Interviewer: A tyrosine on one helix of the putative nucleotidyltransferase from Ignavibacterium album draws the start of our minibinder against it.

The target reads: MITNETLNIIIKEVELLSREIFRDNLEKVILFGSYARGDFDSESDIDVAVLLNLEEAALNNYFDEISQVSTDLSLKYGIMISILLVSNKTFYTYKDVLPFYKNFIKEGKVYYGRS

The starting binder reads: PSEELFKIAMARERIFMAYKRGISFKVYKLFHELEAAFAAGDKEKVKKLKEELRKEIAKMNEEDRKNLLAILKLVN

Predicted structure:
């Protein structure tokens, strides 16, 4: 299992790479899942959501790049790092309705936030 | 919110959870392409991507087949 210090380093790397890829479209980077809740085990992924000012149809344009980031960081740190791209429109529409998006607010830890 | 955006939002969680459980990156990427085509209103591309996904899904175990076929029905 990794330390909290290593966890913070990993998420900072995700943030920095996301800022390079998405530039002004990047709104937030949020840790979620078991690492955010504190109930992770040795098999748990590090789950990171990247909230973007992009429409759903545009997310696919970045999928290969973000998948390469996930793979490279996972190999570097020896732990699965799962990166989910989230359209701001979808998130803010459903954050109070769908359990998946409610959990980003309830349990998520914001590591980067624009404005 | 539109019915299409709701369907995409519902599908996104299920696809992500399936990927974490071990579906191939190829299948995971095809679902994202499907969602993008659906969001764009590209009905012909949606049809072609569904055909390709059905072929990949047919190779899977029963649990993954049920879950992923349900996602295909959502994106309609």
């Amino acid at each position: 299992m990794i330390t909290n210090e290593t966890l913070n380093i990993i998420i900072k790397e995700v943030e920095l790479l996301s800022r390079e890829i998405f530039r002004d479209n990047l709104e937030k980077v949020i840790l979620f899942g078991s690492y955010a809740r504190g109930d992770f085990d040795s098999e748990s992924d590090i789950d990171v959501a990247v909230l973007l000012n992009l429409e759903e149809a545009a997310l696919n344009n970045y999928f290969d790049e973000i998948s390469q980031v996930s793979t490279d960081l996972s190999l570097k740190y020896g732990i699965m790092i799962s990166i989910l791209l989230v359209s701001n429109k979808t998130f803010y529409t459903y954050k109070d309705v769908l359990p998946f998006y409610k959990n980003f607010i309830k349990e998520g830890k914001v590591y980067y936030g624009r404005s | 919110p539109s019915e299409e955006l709701f369907k995409i939002a519902m599908a996104r969680e299920r696809i992500f959870m399936a990927y974490k459980r071990g579906i191939s990156f190829k299948v995971y990427k095809l679902f994202h392409e499907l969602e993008a085509a659906f969001a764009a209103g590209d009905k012909e591309k949606v049809k072609k991507l569904k055909e390709e996904l059905r072929k990949e899904i047919a190779k899977m175990n029963e649990e993954d087949r049920k879950n992923l076929l349900a996602i295909l029905k959502l994106v309609n």

How do they meet?

Designer: Every structure and outcome here is a computed prediction, with nothing measured. The binder's first helix runs from that tyrosine, target Y94, across the target's strands. Its second lies along target F63.

Interviewer: Categorise P1M+F6L+F25K+V75L by its effect on affinity.

Designer: Strongly affinity-enhancing, by prediction, so it becomes the incumbent, the design we build on. L6 keeps its contacts with target Y94 and reaches L98. K25 trades packing on target F63 and S67 for a hydrogen bond to S67. M1 packs as proline did, and L75 has no steady contact. Binder A9 gains target Y101, but no edit can be credited alone.

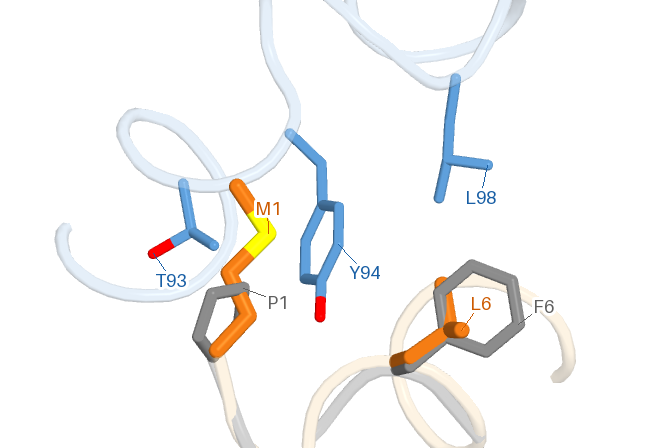
F6L and P1M beside target T93, Y94 and L98, with old side chains gray, new ones orange and target residues blue. The close-ups each come from a single predicted structure, whose polar contacts are dashed; a bond that most other predictions lack is treated as absent in the text.

Interviewer: Is H32V+A39K likely to hurt the interaction?

Designer: Yes, badly; no reliable complex is predicted. H32 rests on target F63, and A39 against E56 and A57. Valine may reach too little, or lysine crowd its neighbours.

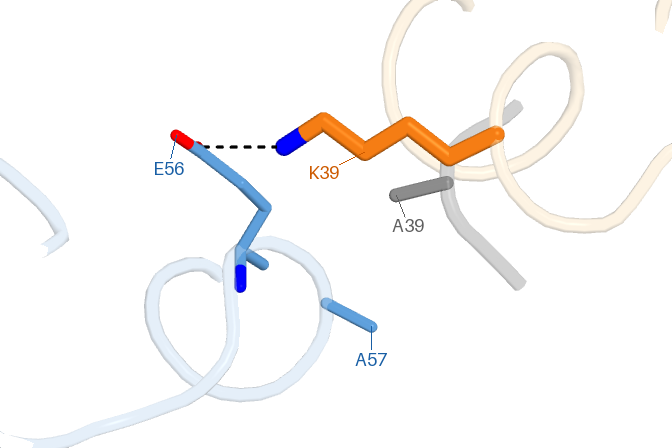
A39K beside target E56 and A57.

Interviewer: Does F16Y+K20E+K25A compromise recognition?

Designer: Yes, severely, with no convincing placement predicted. F16 packs on target F32, S82 and L84, while K20 pairs with target D45 and D47, which would probably repel glutamate. Alanine also lacks K25's hydrogen-bonding group.

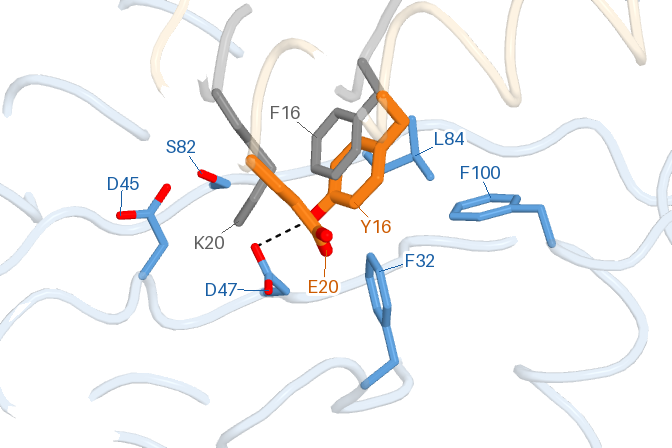
F16Y and K20E near target F32, D45, D47 and L84.

Interviewer: Should I expect L6R+K29R+E33Q+A39R to leave binding intact, or change it?

Designer: Expect a large change for the worse, and no dependable pose. Arginine could preserve K29's salt bridge to target D64, and E33 only grazes target N60. I suspect the arginines replacing hydrophobic L6 and small A39.

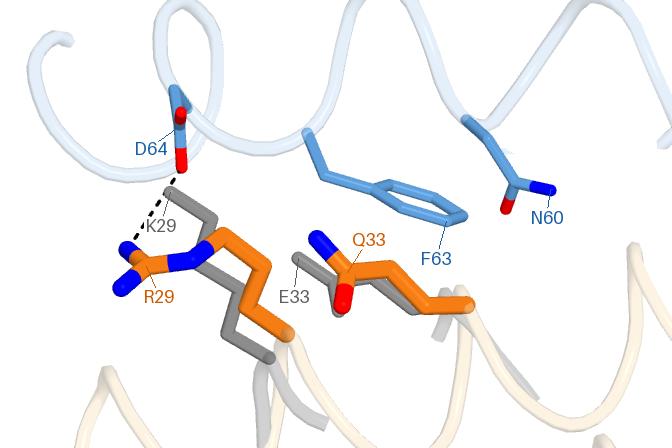
K29R and E33Q near target N60, F63 and D64.

Interviewer: Might A9R+F16V bind more poorly?

Designer: Yes, far poorer binding is expected, with placement uncertain. A9 nestles against target Y94 and Y101, where arginine may not fit. Valine probably cannot cover F16's patch.

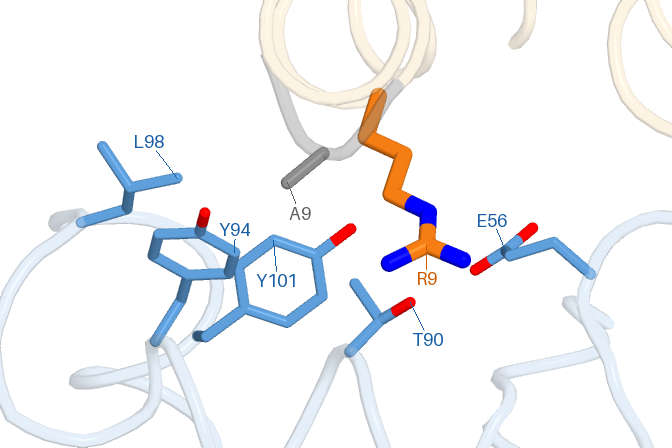
A9R laid onto the earlier pose, near target Y94, L98 and Y101.

Interviewer: How would you categorise A9V+R12K+Y28E+K29L?

Designer: Predicted to be strongly affinity-reducing, with no trustworthy pose. R12 pairs with target E56 and hydrogen-bonds to L85's backbone, a double role lysine may not manage. The mutant also enlarges A9, removes Y28's ring from target F63 and gives up K29's charge.

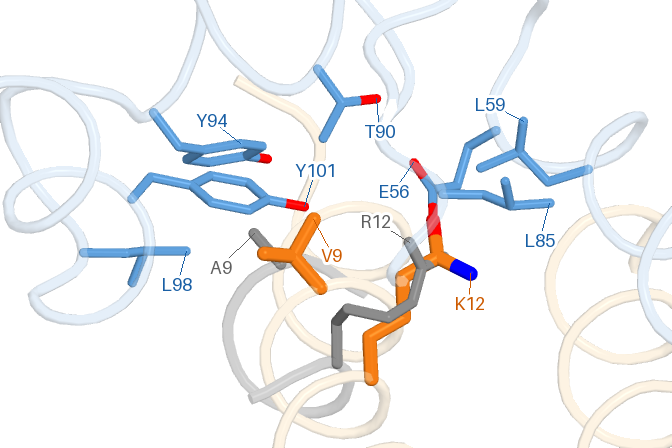
A9V and R12K near target E56, L85, Y94 and Y101.

Interviewer: Would L5V+L6Q+H32W+A39L hurt the interaction?

Designer: Yes, it likely hurts. V5 trades target K89, T93 and Y94 for T90, and Q6 loses target L98 and the backbone hydrogen bond to Y94. W32 spreads onto target L59 and N60, and L39 retains alanine's partners. A loosened first helix may outweigh the extra packing.

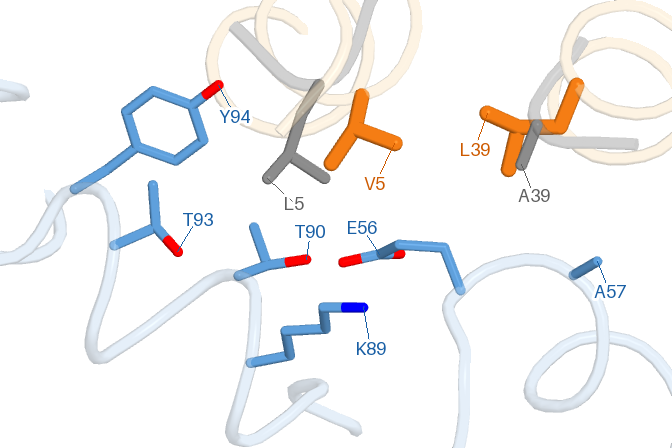
L5V and A39L near target E56, A57, K89, T90 and Y94.

Interviewer: Is recognition compromised by L6Q+K20Q+K25S+F31L?

Designer: Yes, heavily; the prediction finds no firm pose. F31 has no steady target contact, but glutamines replace L6's hydrophobic surface and K20's charge, and serine may fall short of target S67.

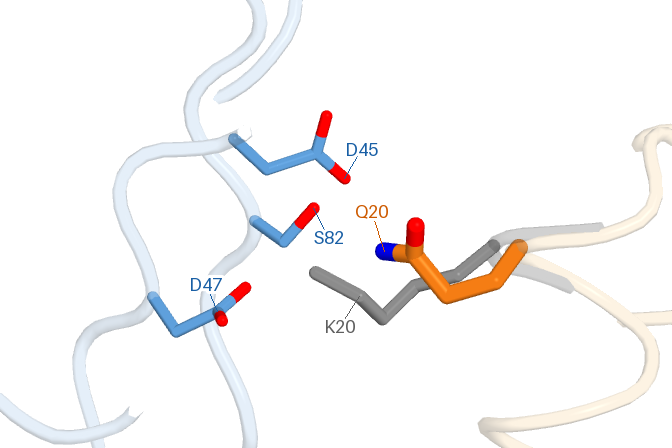
K20Q laid onto the earlier pose, near target D45, D47 and S82.

Interviewer: Does L6T+A40S leave binding intact?

Designer: It changes predicted binding for the worse. T6 adds a hydrogen bond to target Y94 but loses L98, and S40 drops a faint touch on target A57. The new bond may not repay the lost hydrophobic packing.

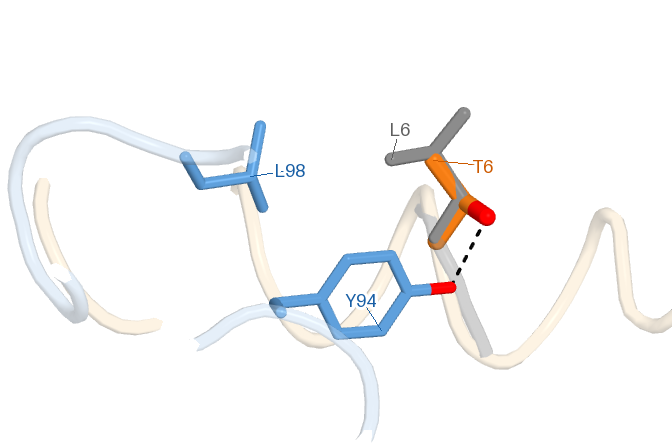
L6T beside target Y94 and L98.

Interviewer: Might I8L+M10A+A39E bind less well?

Designer: Yes, much weaker binding is expected, without a settled pose. I8 and A39 both touch target E56, so E39 could bring like charges together. Alanine also removes most of the side chain M10 lays on target L98.

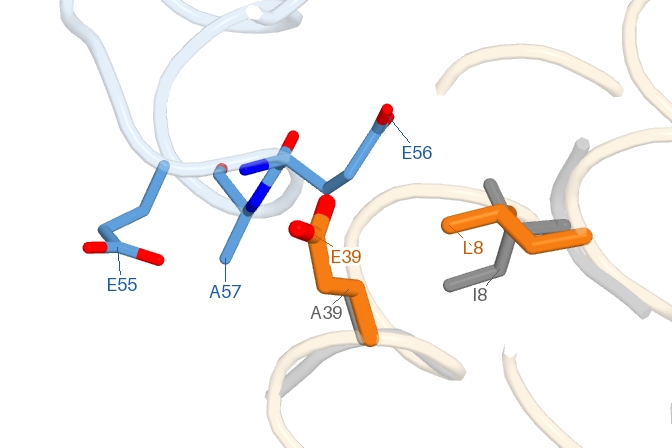
A39E and I8L laid onto the earlier pose, near target E55, E56 and A57.

Interviewer: Categorise R21K+H32Q+K47E.

Designer: Affinity-enhancing in the prediction, and the new incumbent. Q32 packs on target F63 as histidine did, so a ring appears unnecessary there. Binder positions 21 and 47 have no steady target contact before or after. The contacts do not explain the gain.

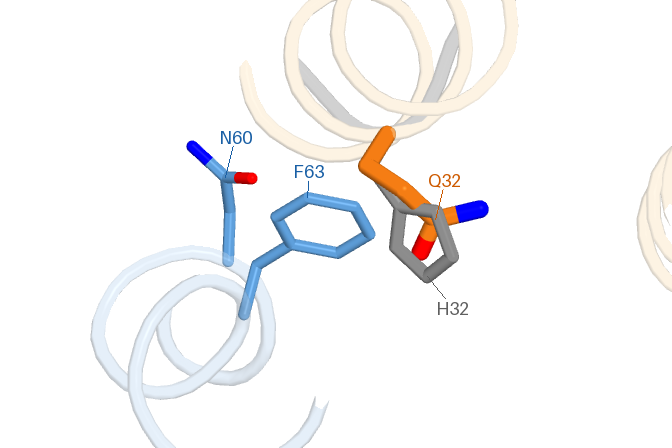
H32Q beside target N60 and F63.

Interviewer: Is A9F+F16Y+K20P+A39L likely to do harm?

Designer: Yes, predicted binding falls sharply and the pose shifts. F9 leaves target Y101, Y16 abandons the strands for target F100, and P20 loses both target aspartates. L39 keeps its partners. Bulk at 9 and a helix-disrupting proline could each displace the binder.

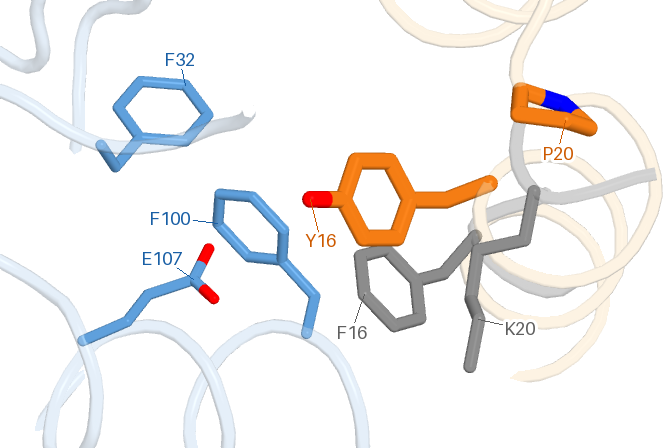
F16Y and K20P, with the old binder laid onto the new pose, near target F32, F100 and E107.

Interviewer: Does E13V+M17Q+Y28W+E33D compromise recognition?

Designer: Yes, greatly, with no credible complex predicted. E13 and M17 both pack on target F100, which a shorter and a more polar replacement may cover poorly. Tryptophan might also crowd target F63.

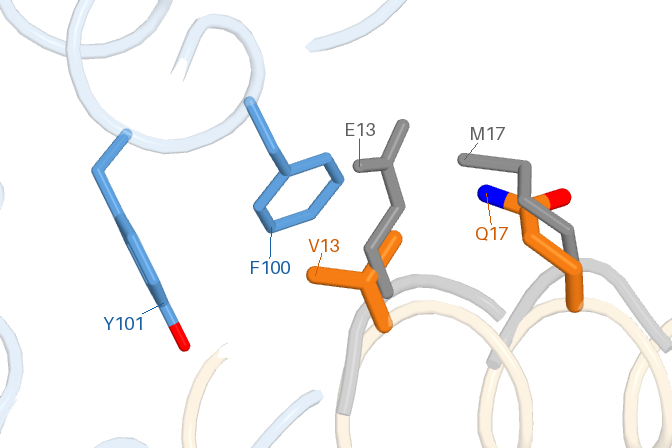
E13V and M17Q near target F100 and Y101.

Interviewer: Should I expect M1Q+E35F to change binding?

Designer: Expect a change for the better; this becomes the incumbent. Q1 releases target K89 and T93, and position 35 still has no steady contact. The backbone hydrogen bond to target Y94 passes from L6 to S2, while L5 gains target E56 and both L5 and A9 leave Y94. Why that helps is unclear.

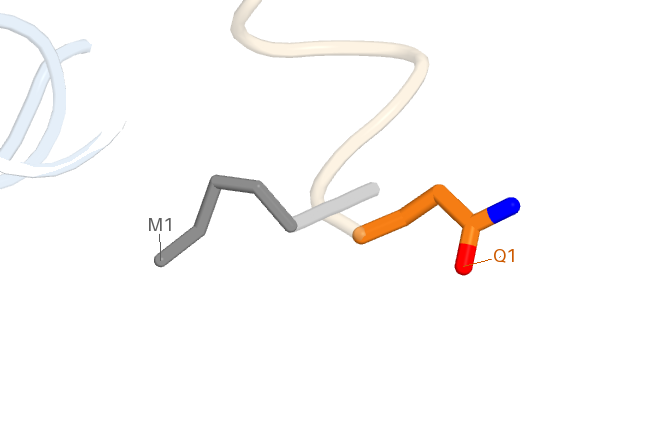
M1Q, with the old binder laid onto the new pose and no target residue close enough to draw.

Interviewer: Might L6Y+E13R+K29T+E33F bind more poorly?

Designer: Yes, far more poorly by prediction, with no secure pose. Threonine cannot reproduce K29's salt bridge to target D64, and the other edits add bulk near target Y94, F100 and N60. Any could contribute.

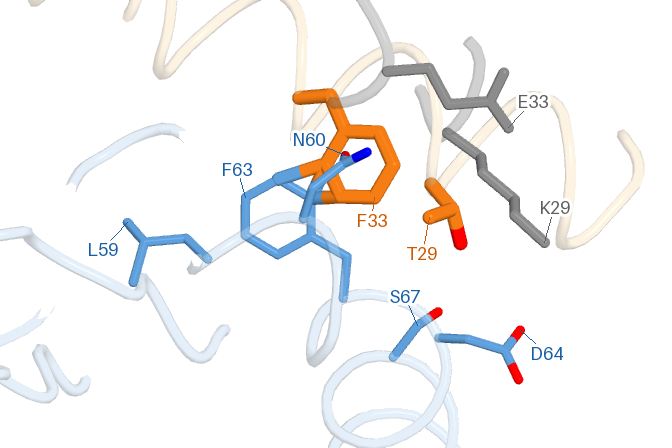
K29T and E33F near target N60, F63 and D64.

Interviewer: Which category fits L6I+E13M+K20Y+K25Y?

Designer: Strongly affinity-reducing, as modelled, with placement unresolved. Tyrosines replace the lysines meeting target D47 and S67, forfeiting the D47 salt bridge. The side chains facing target Y94 and F100 change too, so the cause is uncertain.

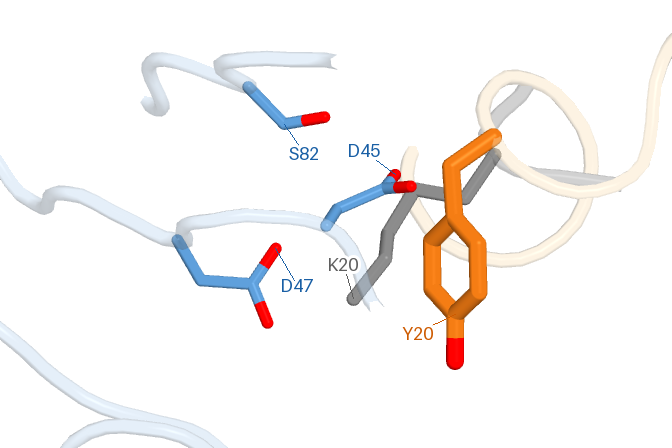
K20Y laid onto the earlier pose, near target D45, D47 and S82.

Interviewer: Is E13V+E33N likely to hurt?

Designer: Yes, it is predicted to. Yet V13 still packs on target F100, and N33 gains a hydrogen bond to target N60. The contacts offer no explanation, though both replacements generally favor helices less than glutamate.

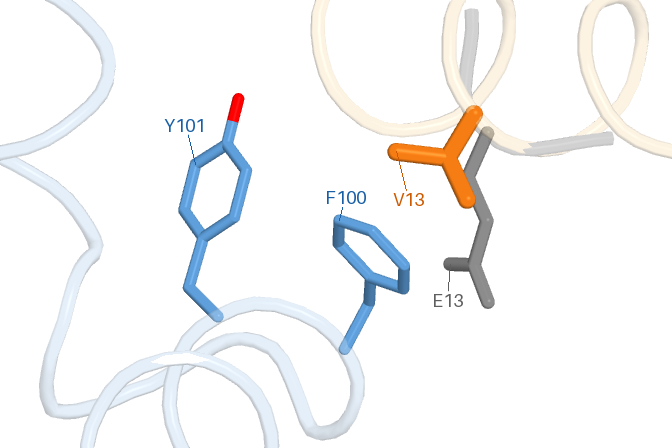
E13V near target F100 and Y101.

Interviewer: Does L6V+F16L+K20R+K29L compromise recognition?

Designer: Yes, severely; no reliable arrangement is predicted. R20 keeps its charge, but L29 cannot pair with target D64. Smaller side chains at 6 and 16 may also underfill their hydrophobic patches.

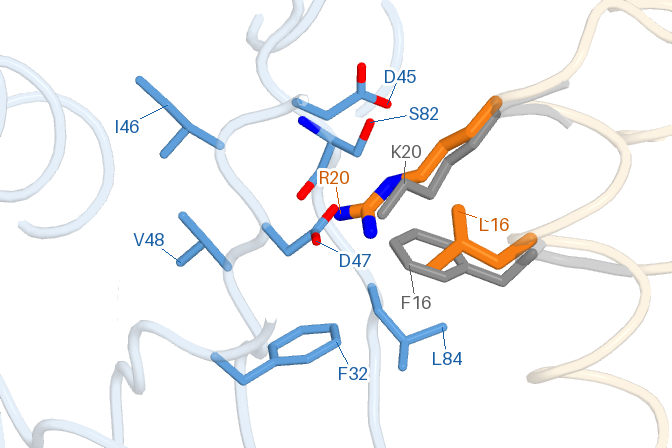
F16L and K20R laid onto the earlier pose, near target F32, D45, D47 and L84.

Interviewer: Which design comes out best?

Designer: The incumbent carrying P1Q+F6L+R21K+F25K+H32Q+E35F+K47E+V75L, with a confidently modelled interface and far better predicted binding than the start.

Its sequence is: QSEELLKIAMARERIFMAYKKGISKKVYKLFQELFAAFAAGDKEKVEKLKEELRKEIAKMNEEDRKNLLAILKLLN

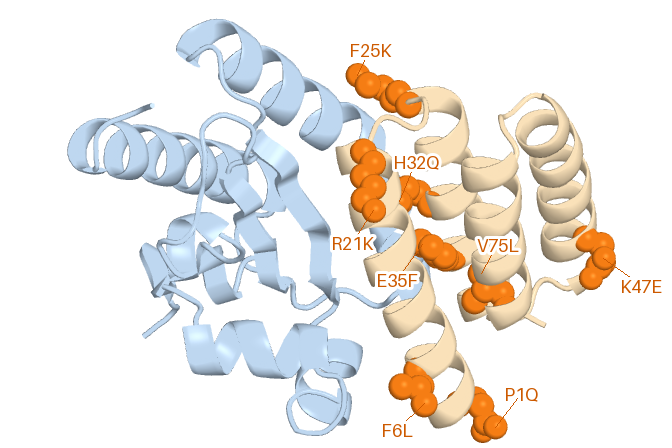
The final complex, with the target pale blue, the binder pale orange and side chains that differ from the start as orange spheres.

Interviewer: What does this target want from a binder?

Designer: On the first helix, the predictions favor leucine at 6 against target Y94 and L98, small alanine at 9 against target Y101, and phenylalanine at 16 over target F32, S82 and L84. E13 and M17 cover target F100. On the second, they favor Y28 and Q32 against target F63, a hydrogen-bonding lysine at 25 for target S67, and alanine at 39.

They also favor positive charges facing the target's acids: R12 for E56, K20 for D47 and K29 for D64. Since the edits come in groups, each preference is an inference. The predictions argue against removing those charges, enlarging 9, shrinking 16, placing charge at 39, or trading L6's packing for a polar side chain.